Designing a nanobody against a Terrisporobacter DsbA family protein

The target is a DsbA family protein from Terrisporobacter, or possibly one domain of it.

Target sequence: MSLKIKVYLDYICPFCIIAMKSFCDVIKNKNIEVELIPFEICKVGEEKLNPLEDEDVANLWREEIFPASKKLNMNLNIPTIIPHPYTNLAFQGFYFAKQYNKEKEYSKRVYIAFFYENQDIEKVDVIARLAGEVGLDKYQCLQKLEEGKYKEMQYYYIKEAEDDKIEIVPTFTIGDSRLEGLISKEEFEKVIENEIKKS

Starting nanobody: EVQLVESGGGLVQAGGSLRLFCAASGFTVSGKAMAWLRQAPGKRREWVALIRAGGATRYADSVKDRFTISRDNAKNTVSLQMNSLKPEDTAIYFCARVIYSEGFLWGQGTQVTVSS

In silico complex, binder last:
């Protein structure tokens, strides 16, 4: 029986993309099932994070995010979409992609679009195009997002995060263990090997 | 400069109540995600309560229904009302600003000691 790992993430979270790099390296060639679960750091209507006008956000990039990304040869920069976009529509694209088992490819594409290509993932036409680029029907995606078809699926994932007591992202649930935030490759290795031994 | 100053801690008997305060300077708490954390002797720091930028709140299971986090934008403070206190609530309590998913900047903390 394969180990199942849940990953709670948001597309604007630099710690998520960094932790996913280490995580993917560790689980390569292991029999592990991964489920991605959307988590919105900023809900629509809440104040958006602004790295240019908020010195605390800027300092976090300077002191923690830049060094961590450089160590992994990711070389993240502060995205030029400022303030950070709401991700509610990007996650509706995730639900669309999940119906076709493309949610992982879609999520990777969205992270690249936001962090490396400076695309505004708050725009529905951007989301539909990104879905098309991973092999999904762009026009069907656009239509379904404009019609609001994924509200029940969004509710389901919100409930799942609440039931699992998720307060921050990234969060990895690995058997009986939980890892949060910026997690090293070594820490992933240790916890995953231990949980494999338990099962 | 950004600063968070915690106050309101003290010695209280089990079953009692305390109200902690976190005064912010150098930024406004309005529209910011803010949290209380605590650290008991010999234990890791743990999340206690969170208030999101939009006002929604979350609590650790161990304090749910006993603690209430709130924000006073006029005074630029965040507070933690602690009711039905237990000896296991004994800890240093820290206020933090939450950015992405990290607690950022906290002061010296305020000691809460609950005697049985």
């Amino acid at each position: 029986m394969s180990l199942k790992i849940k990953v709670y993430l948001d597309y604007i979270c630099p710690f998520c993309i960094i932790a996913m790099k280490s995580f993917c390296d560790v689980i390569k060639n292991k029999n592990i099932e991964v489920e991605l679960i959307p988590f919105e750091i900023c809900k629509v209507g809440e104040e958006k994070l602004n790295p240019l006008e908020d010195e605390d956000v800027a300092n976090l990039w300077r002191e923690e995010i830049f060094p961590a990304s450089k160590k992994l040869n990711m070389n993240l920069n502060i995205p030029t979409i400022i303030p950070h976009p709401y991700t509610n529509l990007a996650f509706q694209g995730f639900y669309f992609a999940k119906q076709y088992n493309k949610e992982k490819e879609y999520s990777k594409r969205v992270y690249i679009a936001f962090f490396y290509e400076n695309q505004d993932i708050e725009k529905v036409d951007v989301i539909a195009r990104l879905a098309g680029e991973v092999g999904l029907d762009k026009y069907q995606c656009l239509q379904k997002l404009e019609e609001g078809k994924y509200k029940e699926m969004q509710y389901y994932y919100i409930k799942e995060a609440e039931d699992d007591k998720i307060e921050i992202v990234p969060t990895f649930t690995i058997g009986d263990s939980r890892l949060e935030g910026l997690i090293s490759k070594e820490e992933f290795e240790k916890v995953i090997e231990n949980e494999i031994k338990k099962s | 400069e950004v600063q968070l100053v915690e106050s309101g801690g003290g010695l209280v008997q089990a079953g009692g109540s305390l109200r902690l305060f976190c005064a912010a300077s150098g930024f406004t708490v309005s529209g910011k995600a803010m949290a209380w954390l605590r650290q008991a002797p010999g234990k890791r720091r743990e999340w206690v309560a969170l208030i999101r930028a939009g006002g929604a709140t979350r609590y650790a299971d161990s304090v749910k229904d006993r603690f209430t986090i709130s924000r006073d934008n006029a005074k630029n403070t965040v507070s933690l009302q602690m009711n039905s206190l237990k000896p296991e609530d004994t800890a240093i309590y820290f206020c933090a600003r939450v950015i992405y998913s990290e607690g950022f900047l906290w002061g010296q903390g305020t000691q809460v000691t609950v005697s049985s």

The site spans helical target residues such as Phe15, Leu60 and Trp61, an acid-rich loop including Glu46, Glu47 and Asp54, and loop residues Ile168 and Val169. Numbering runs sequentially along each chain, without an antibody scheme. All structures and binding effects here are computer predictions, not laboratory measurements.

Each design substitutes binder residues in the reference, the best design so far, which is initially the starting nanobody.

1. After R52I, I99F and E102N, how well does this binder bind? Result: Probably far less well than before. In the reference, CDR2's Arg52 forms a salt bridge with target Glu46, while CDR3's Ile99 and Glu102 lie against target Leu60 and Phe15, respectively. The variant has no reliable pose, so the cause is unclear.

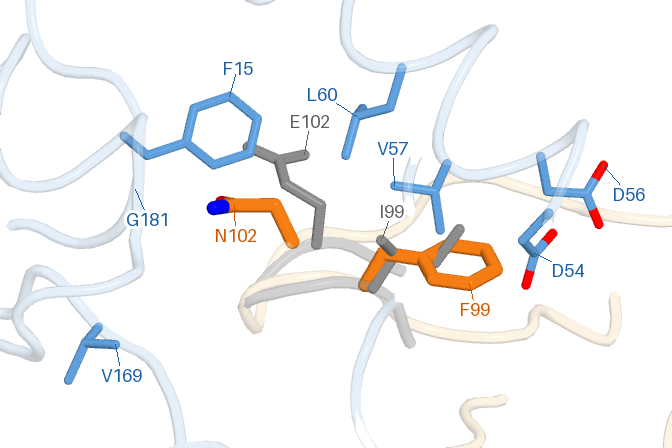
I99F and E102N near target Phe15, Val57 and Leu60, with old side chains gray, new ones orange and target residues blue. Dashes in these pictures mark polar contacts in a single prediction; the text follows the consensus of the predictions, so the two can differ.

2. Does the S30K, G54H, S101I variant show enhanced affinity over the reference? Result: No, predicted affinity is greatly diminished. Binder Ser30 and Gly54 only graze the target, but CDR3's Ser101 hydrogen-bonds to the backbone of target Val169. Branched, nonpolar isoleucine may suit that spot poorly.

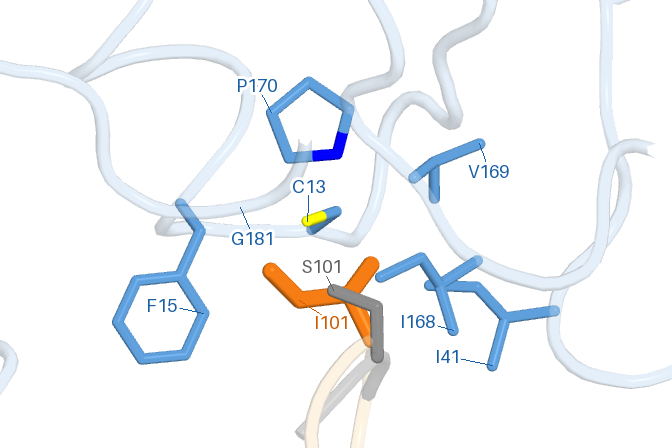
S101I near target Ile41, Ile168 and Val169.

3. How does the G31N, S101K, L105F variant stack up against the reference on binding? Result: Behind it, as modelled. Binder Gly31 and Leu105 make little or no steady contact. Lysine puts a long, charged chain where Ser101 meets the target's nonpolar Ile168 and Val169, a possible mismatch.

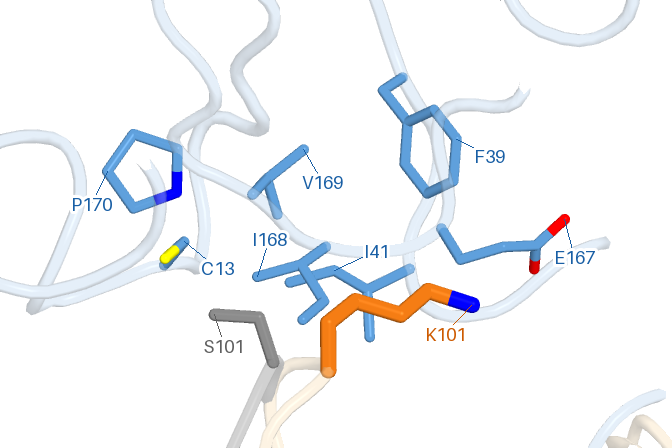
S101K near target Glu167, Ile168 and Val169.

4. With G31L, I99D and Y100Q, how well does this binder bind? Result: Probably much less well. CDR3's Tyr100 nestles among target Pro14, Phe15, Leu49 and Ile65 and hydrogen-bonds to Trp61 and His84. Glutamine lacks its ring, and aspartate at 99 could be repelled by target Asp56.

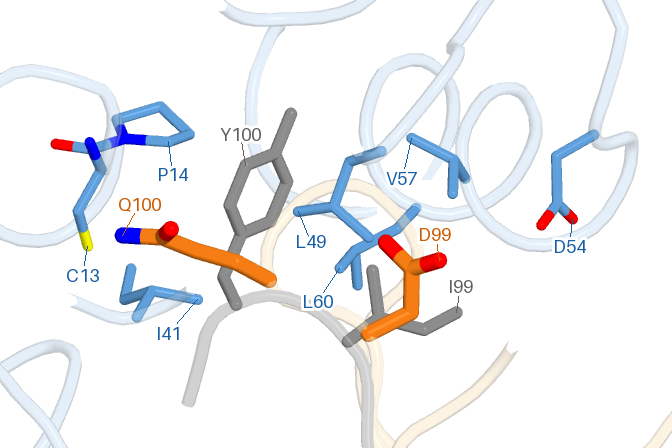
Y100Q and I99D, overlaid on the reference pose, near target Pro14, Leu49 and Val57.

5. Do A53N, G54Y and S101K enhance affinity over the reference? Result: No, computed affinity falls steeply. Binder Ala53 rests on target Glu46, with Gly54 alongside. Enlarging both may crowd CDR2, while lysine again replaces the hydrogen-bonding Ser101.

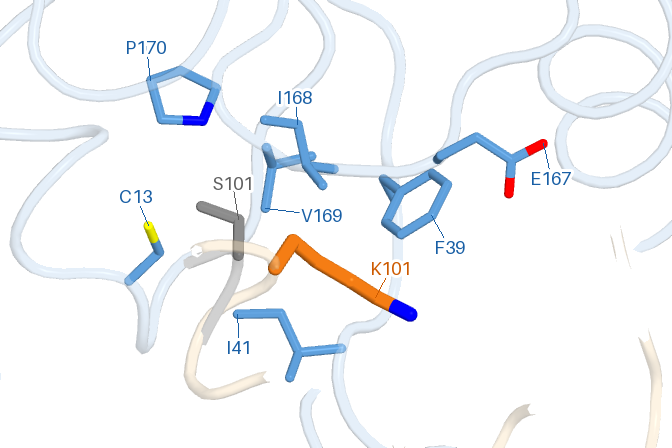
S101K near target Ile41, Ile168 and Val169.

6. How does the G31A, Y100E, S101I variant compare with the reference? Result: Far behind on predicted binding. Glutamate brings a charge to the largely hydrophobic surroundings of binder Tyr100, and Ser101 loses its hydroxyl. Either could account for the drop.

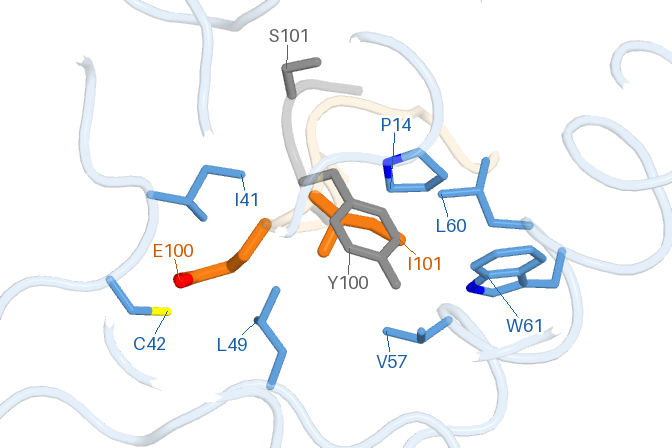
Y100E and S101I near target Pro14, Ile41 and Trp61.

7. After G31Q, R97S and I99L, how well does this binder bind? Result: Probably far less well. CDR3's Arg97 forms salt bridges with target Asp54 and Asp56, which short, neutral serine cannot reproduce. That looks more disruptive than exchanging isoleucine for leucine, though neither is tested alone.

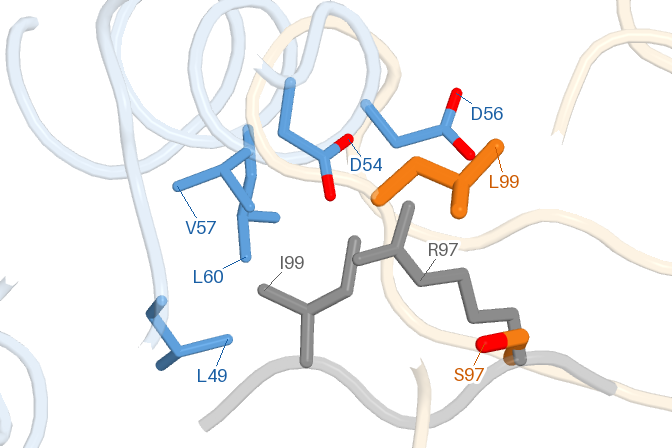
I99L and R97S, overlaid on the reference pose, near target Asp54, Asp56 and Val57.

8. Does the R58K, R97G, I99N variant show enhanced affinity? Result: No, modelled affinity is sharply diminished. Binder Arg58 only brushes target Glu167 and its replacement stays positive. Likelier causes are the missing Arg97 charge and a polar asparagine facing target Val57 and Leu60.

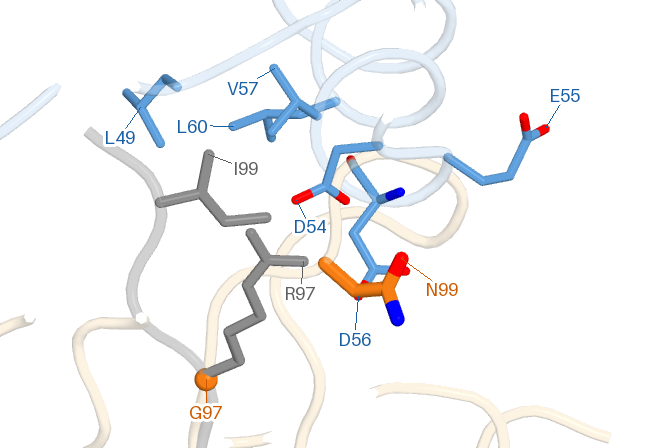
I99N and R97G, overlaid on the reference pose, near target Asp54, Asp56 and Leu60.

9. Where do S30T, L50S and R97N leave this design against the reference? Result: Far behind, by prediction. Binder Ser30 and Leu50 are marginal contacts, so suspicion falls on Arg97. Asparagine can donate hydrogen bonds but cannot balance the target's aspartate charges.

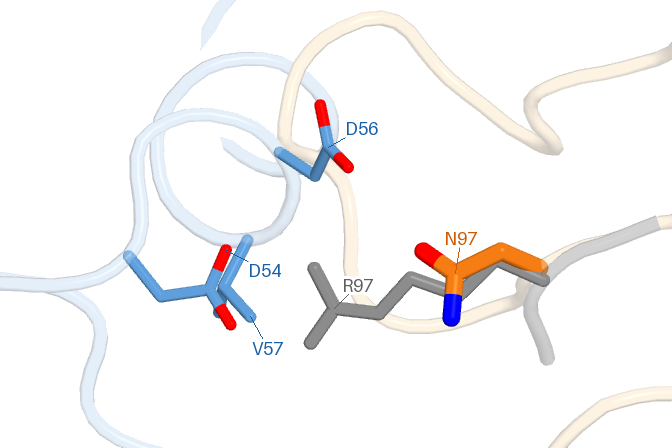
R97N, overlaid on the reference pose, near target Asp54, Asp56 and Val57.

10. After Y100V, S101Y and E102V, how well does this binder bind? Result: Probably less well. Valine lacks the reach and hydroxyl that binder Tyr100 offers target Trp61 and His84. A tyrosine one position along apparently does not compensate, though no dependable pose emerges.

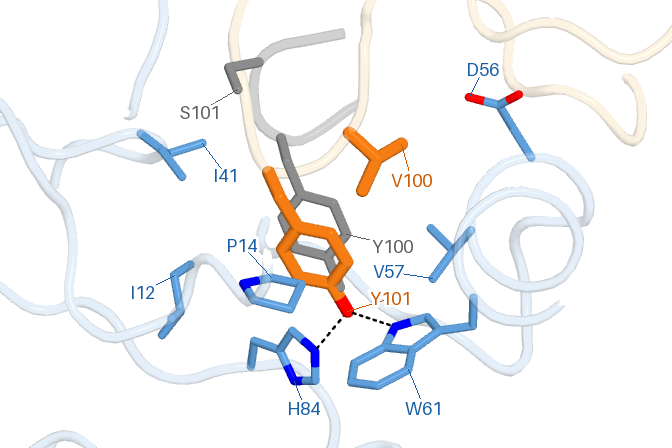
Y100V and S101Y near target Pro14, Trp61 and His84.

11. Does the G54E, A56S, I99L variant gain affinity over the reference? Result: No, predicted affinity is much lower. Glutamate at binder position 54 adds negative charge near target Glu46, and leucine reshapes the side chain facing target Val57 and Leu60. These modest contacts do not readily explain so large a loss.

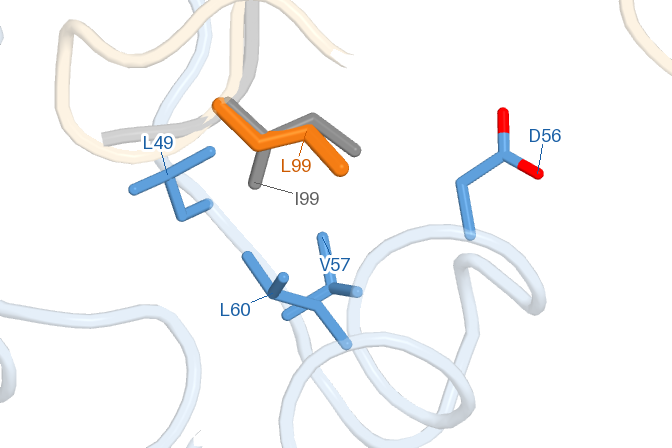
I99L near target Asp56, Val57 and Leu60.

12. How does the R58S, I99Q, Y100Q variant stack up? Result: Far behind the reference in computed binding. Binder Ile99 and Tyr100 both cover target Val57 and Leu60. Flexible, polar glutamines probably make a poor substitute for that hydrophobic surface.

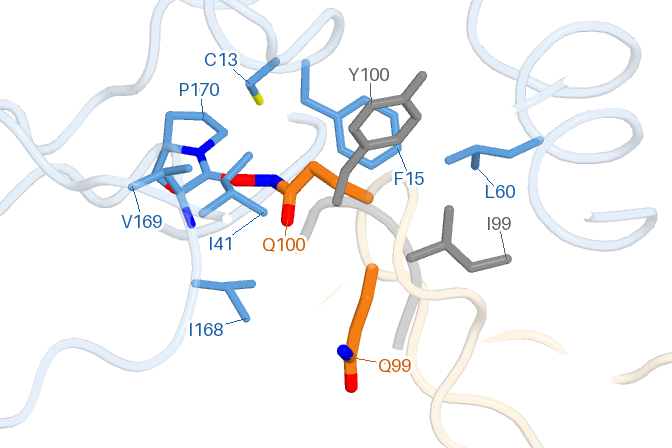
Y100Q and I99Q near target Phe15, Ile41 and Leu60.

13. After A33V, A53S and E102N, how well does this binder bind? Result: Probably better than before, and this design becomes the reference. Binder Asn102 keeps the contact with target Phe15 without placing a negative charge beside Glu64, which may explain the gain. Binder Ser53 still rests on target Glu46, and Val33 makes no steady contact. Binder Arg52 loses its hydrogen bond to the target's Glu40 backbone.

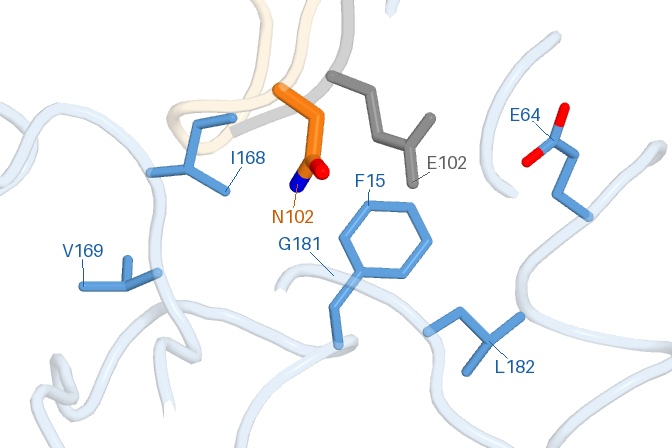
E102N near target Phe15, Glu64 and Ile168.

14. Does the F27M, I99F, G103A variant show enhanced affinity over the reference? Result: Yes, predicted affinity is enhanced, and all three substitutions are carried forward. Binder Phe99 keeps target Val57 and Leu60, gives up Asp56, and reaches Leu49, Asn50 and Pro51, plausibly because its ring spans more of that loop. Binder Arg97 gains a salt bridge with target Glu53, while Tyr100 lets go of target Val57 and Leu60. Binder Met27 and Ala103 make no steady contact, but indirect effects remain possible.

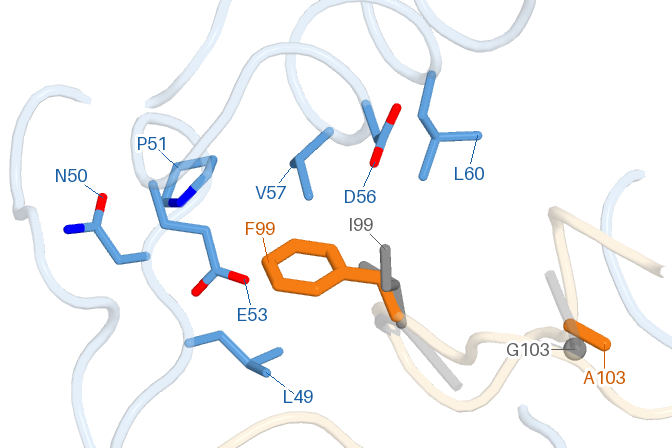
I99F and G103A near target Leu49, Pro51 and Val57.

15. How does the R52I, T57N, N102W variant stack up against the reference? Result: Ahead on modelled binding, making it the new reference. Binder Trp102 gives up asparagine's hydrogen bond to the target's Val169 backbone but extends from Phe15 to Ile168 and Gly181, a surface that seems suited to a broad ring. Binder Ile52 still touches target Glu46, without arginine's salt bridge or its bond to the Ile41 backbone. Binder Ser53 now hydrogen-bonds to target Glu47, Phe99 leaves target Leu60, and Asn57 has no steady contact. R52I and I99F both appeared in design 1, so their effects may depend on the surrounding sequence.

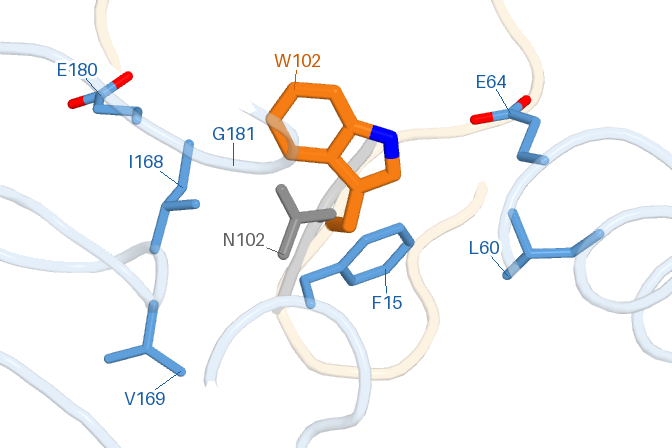
N102W near target Phe15, Ile168 and Gly181.

16. After R97Y, Y100L and F104Q, how well does this binder bind? Result: Probably far less well. The binder loses the Arg97 charge facing target Glu53, Asp54 and Asp56, the Tyr100 hydroxyl, and the Phe104 ring against target Leu60. No reliable pose remains to show which matters most.

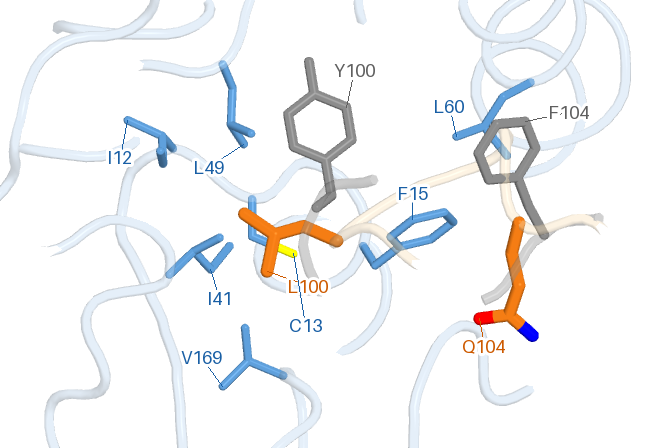
Y100L and F104Q, overlaid on the reference pose, near target Phe15, Leu49 and Leu60.

17. Do S53G, R58I and S101A enhance affinity over the reference? Result: No, predicted affinity is greatly diminished. In the reference, binder Ser53 hydrogen-bonds to target Glu47, Arg58 pairs with target Glu46, and Ser101 bonds to the target's Val169 backbone. All three replacements lack polar side chains, which may weaken that network.

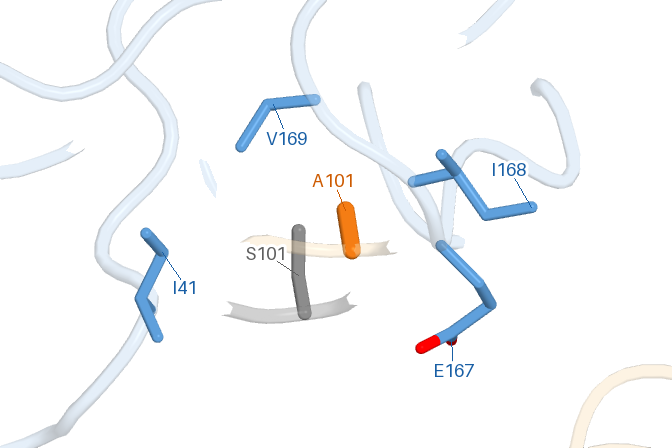
S101A near target Ile41, Ile168 and Val169.

Design 15 is the best overall, with a confidently modelled interface and far better predicted binding than the start. It carries F27M, A33V, R52I, A53S, T57N, I99F, E102W and G103A.

Final nanobody: EVQLVESGGGLVQAGGSLRLFCAASGMTVSGKVMAWLRQAPGKRREWVALIISGGANRYADSVKDRFTISRDNAKNTVSLQMNSLKPEDTAIYFCARVFYSWAFLWGQGTQVTVSS

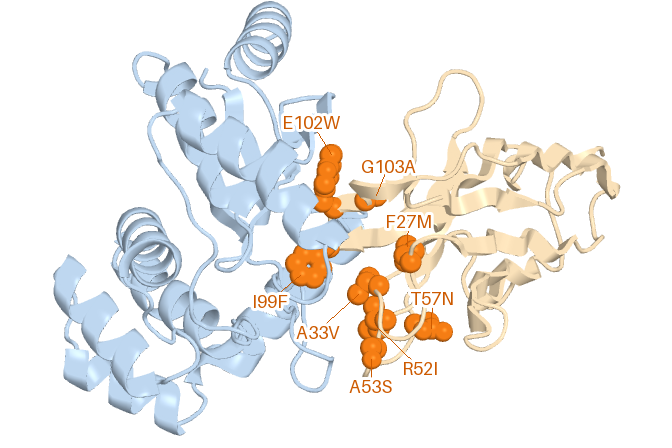
The final complex, with the target pale blue, the binder pale orange and side chains that differ from the start as orange spheres.

What does this target want from a binder? The predictions favor an interface carried mainly by CDR3. They favor arginine at 97 against target Glu53, Asp54 and Asp56, tyrosine at 100 bonding to target Trp61 and His84, and serine at 101 beside the target's Val169 backbone. Every design replacing one of these fares worse. The best model also has aromatic rings at 99, 102 and 104, covering target Leu49 and Pro51, Phe15 and Ile168, and Leu60, respectively. In CDR2, Ser53 and Arg58 supply polar partners for target Glu47 and Glu46.

The predictions disfavor polar or charged side chains at 99, negative charge at 102 near target Glu64, and replacing binder Gly31 or Gly54. Because substitutions always come in threes, each single-position preference remains an inference.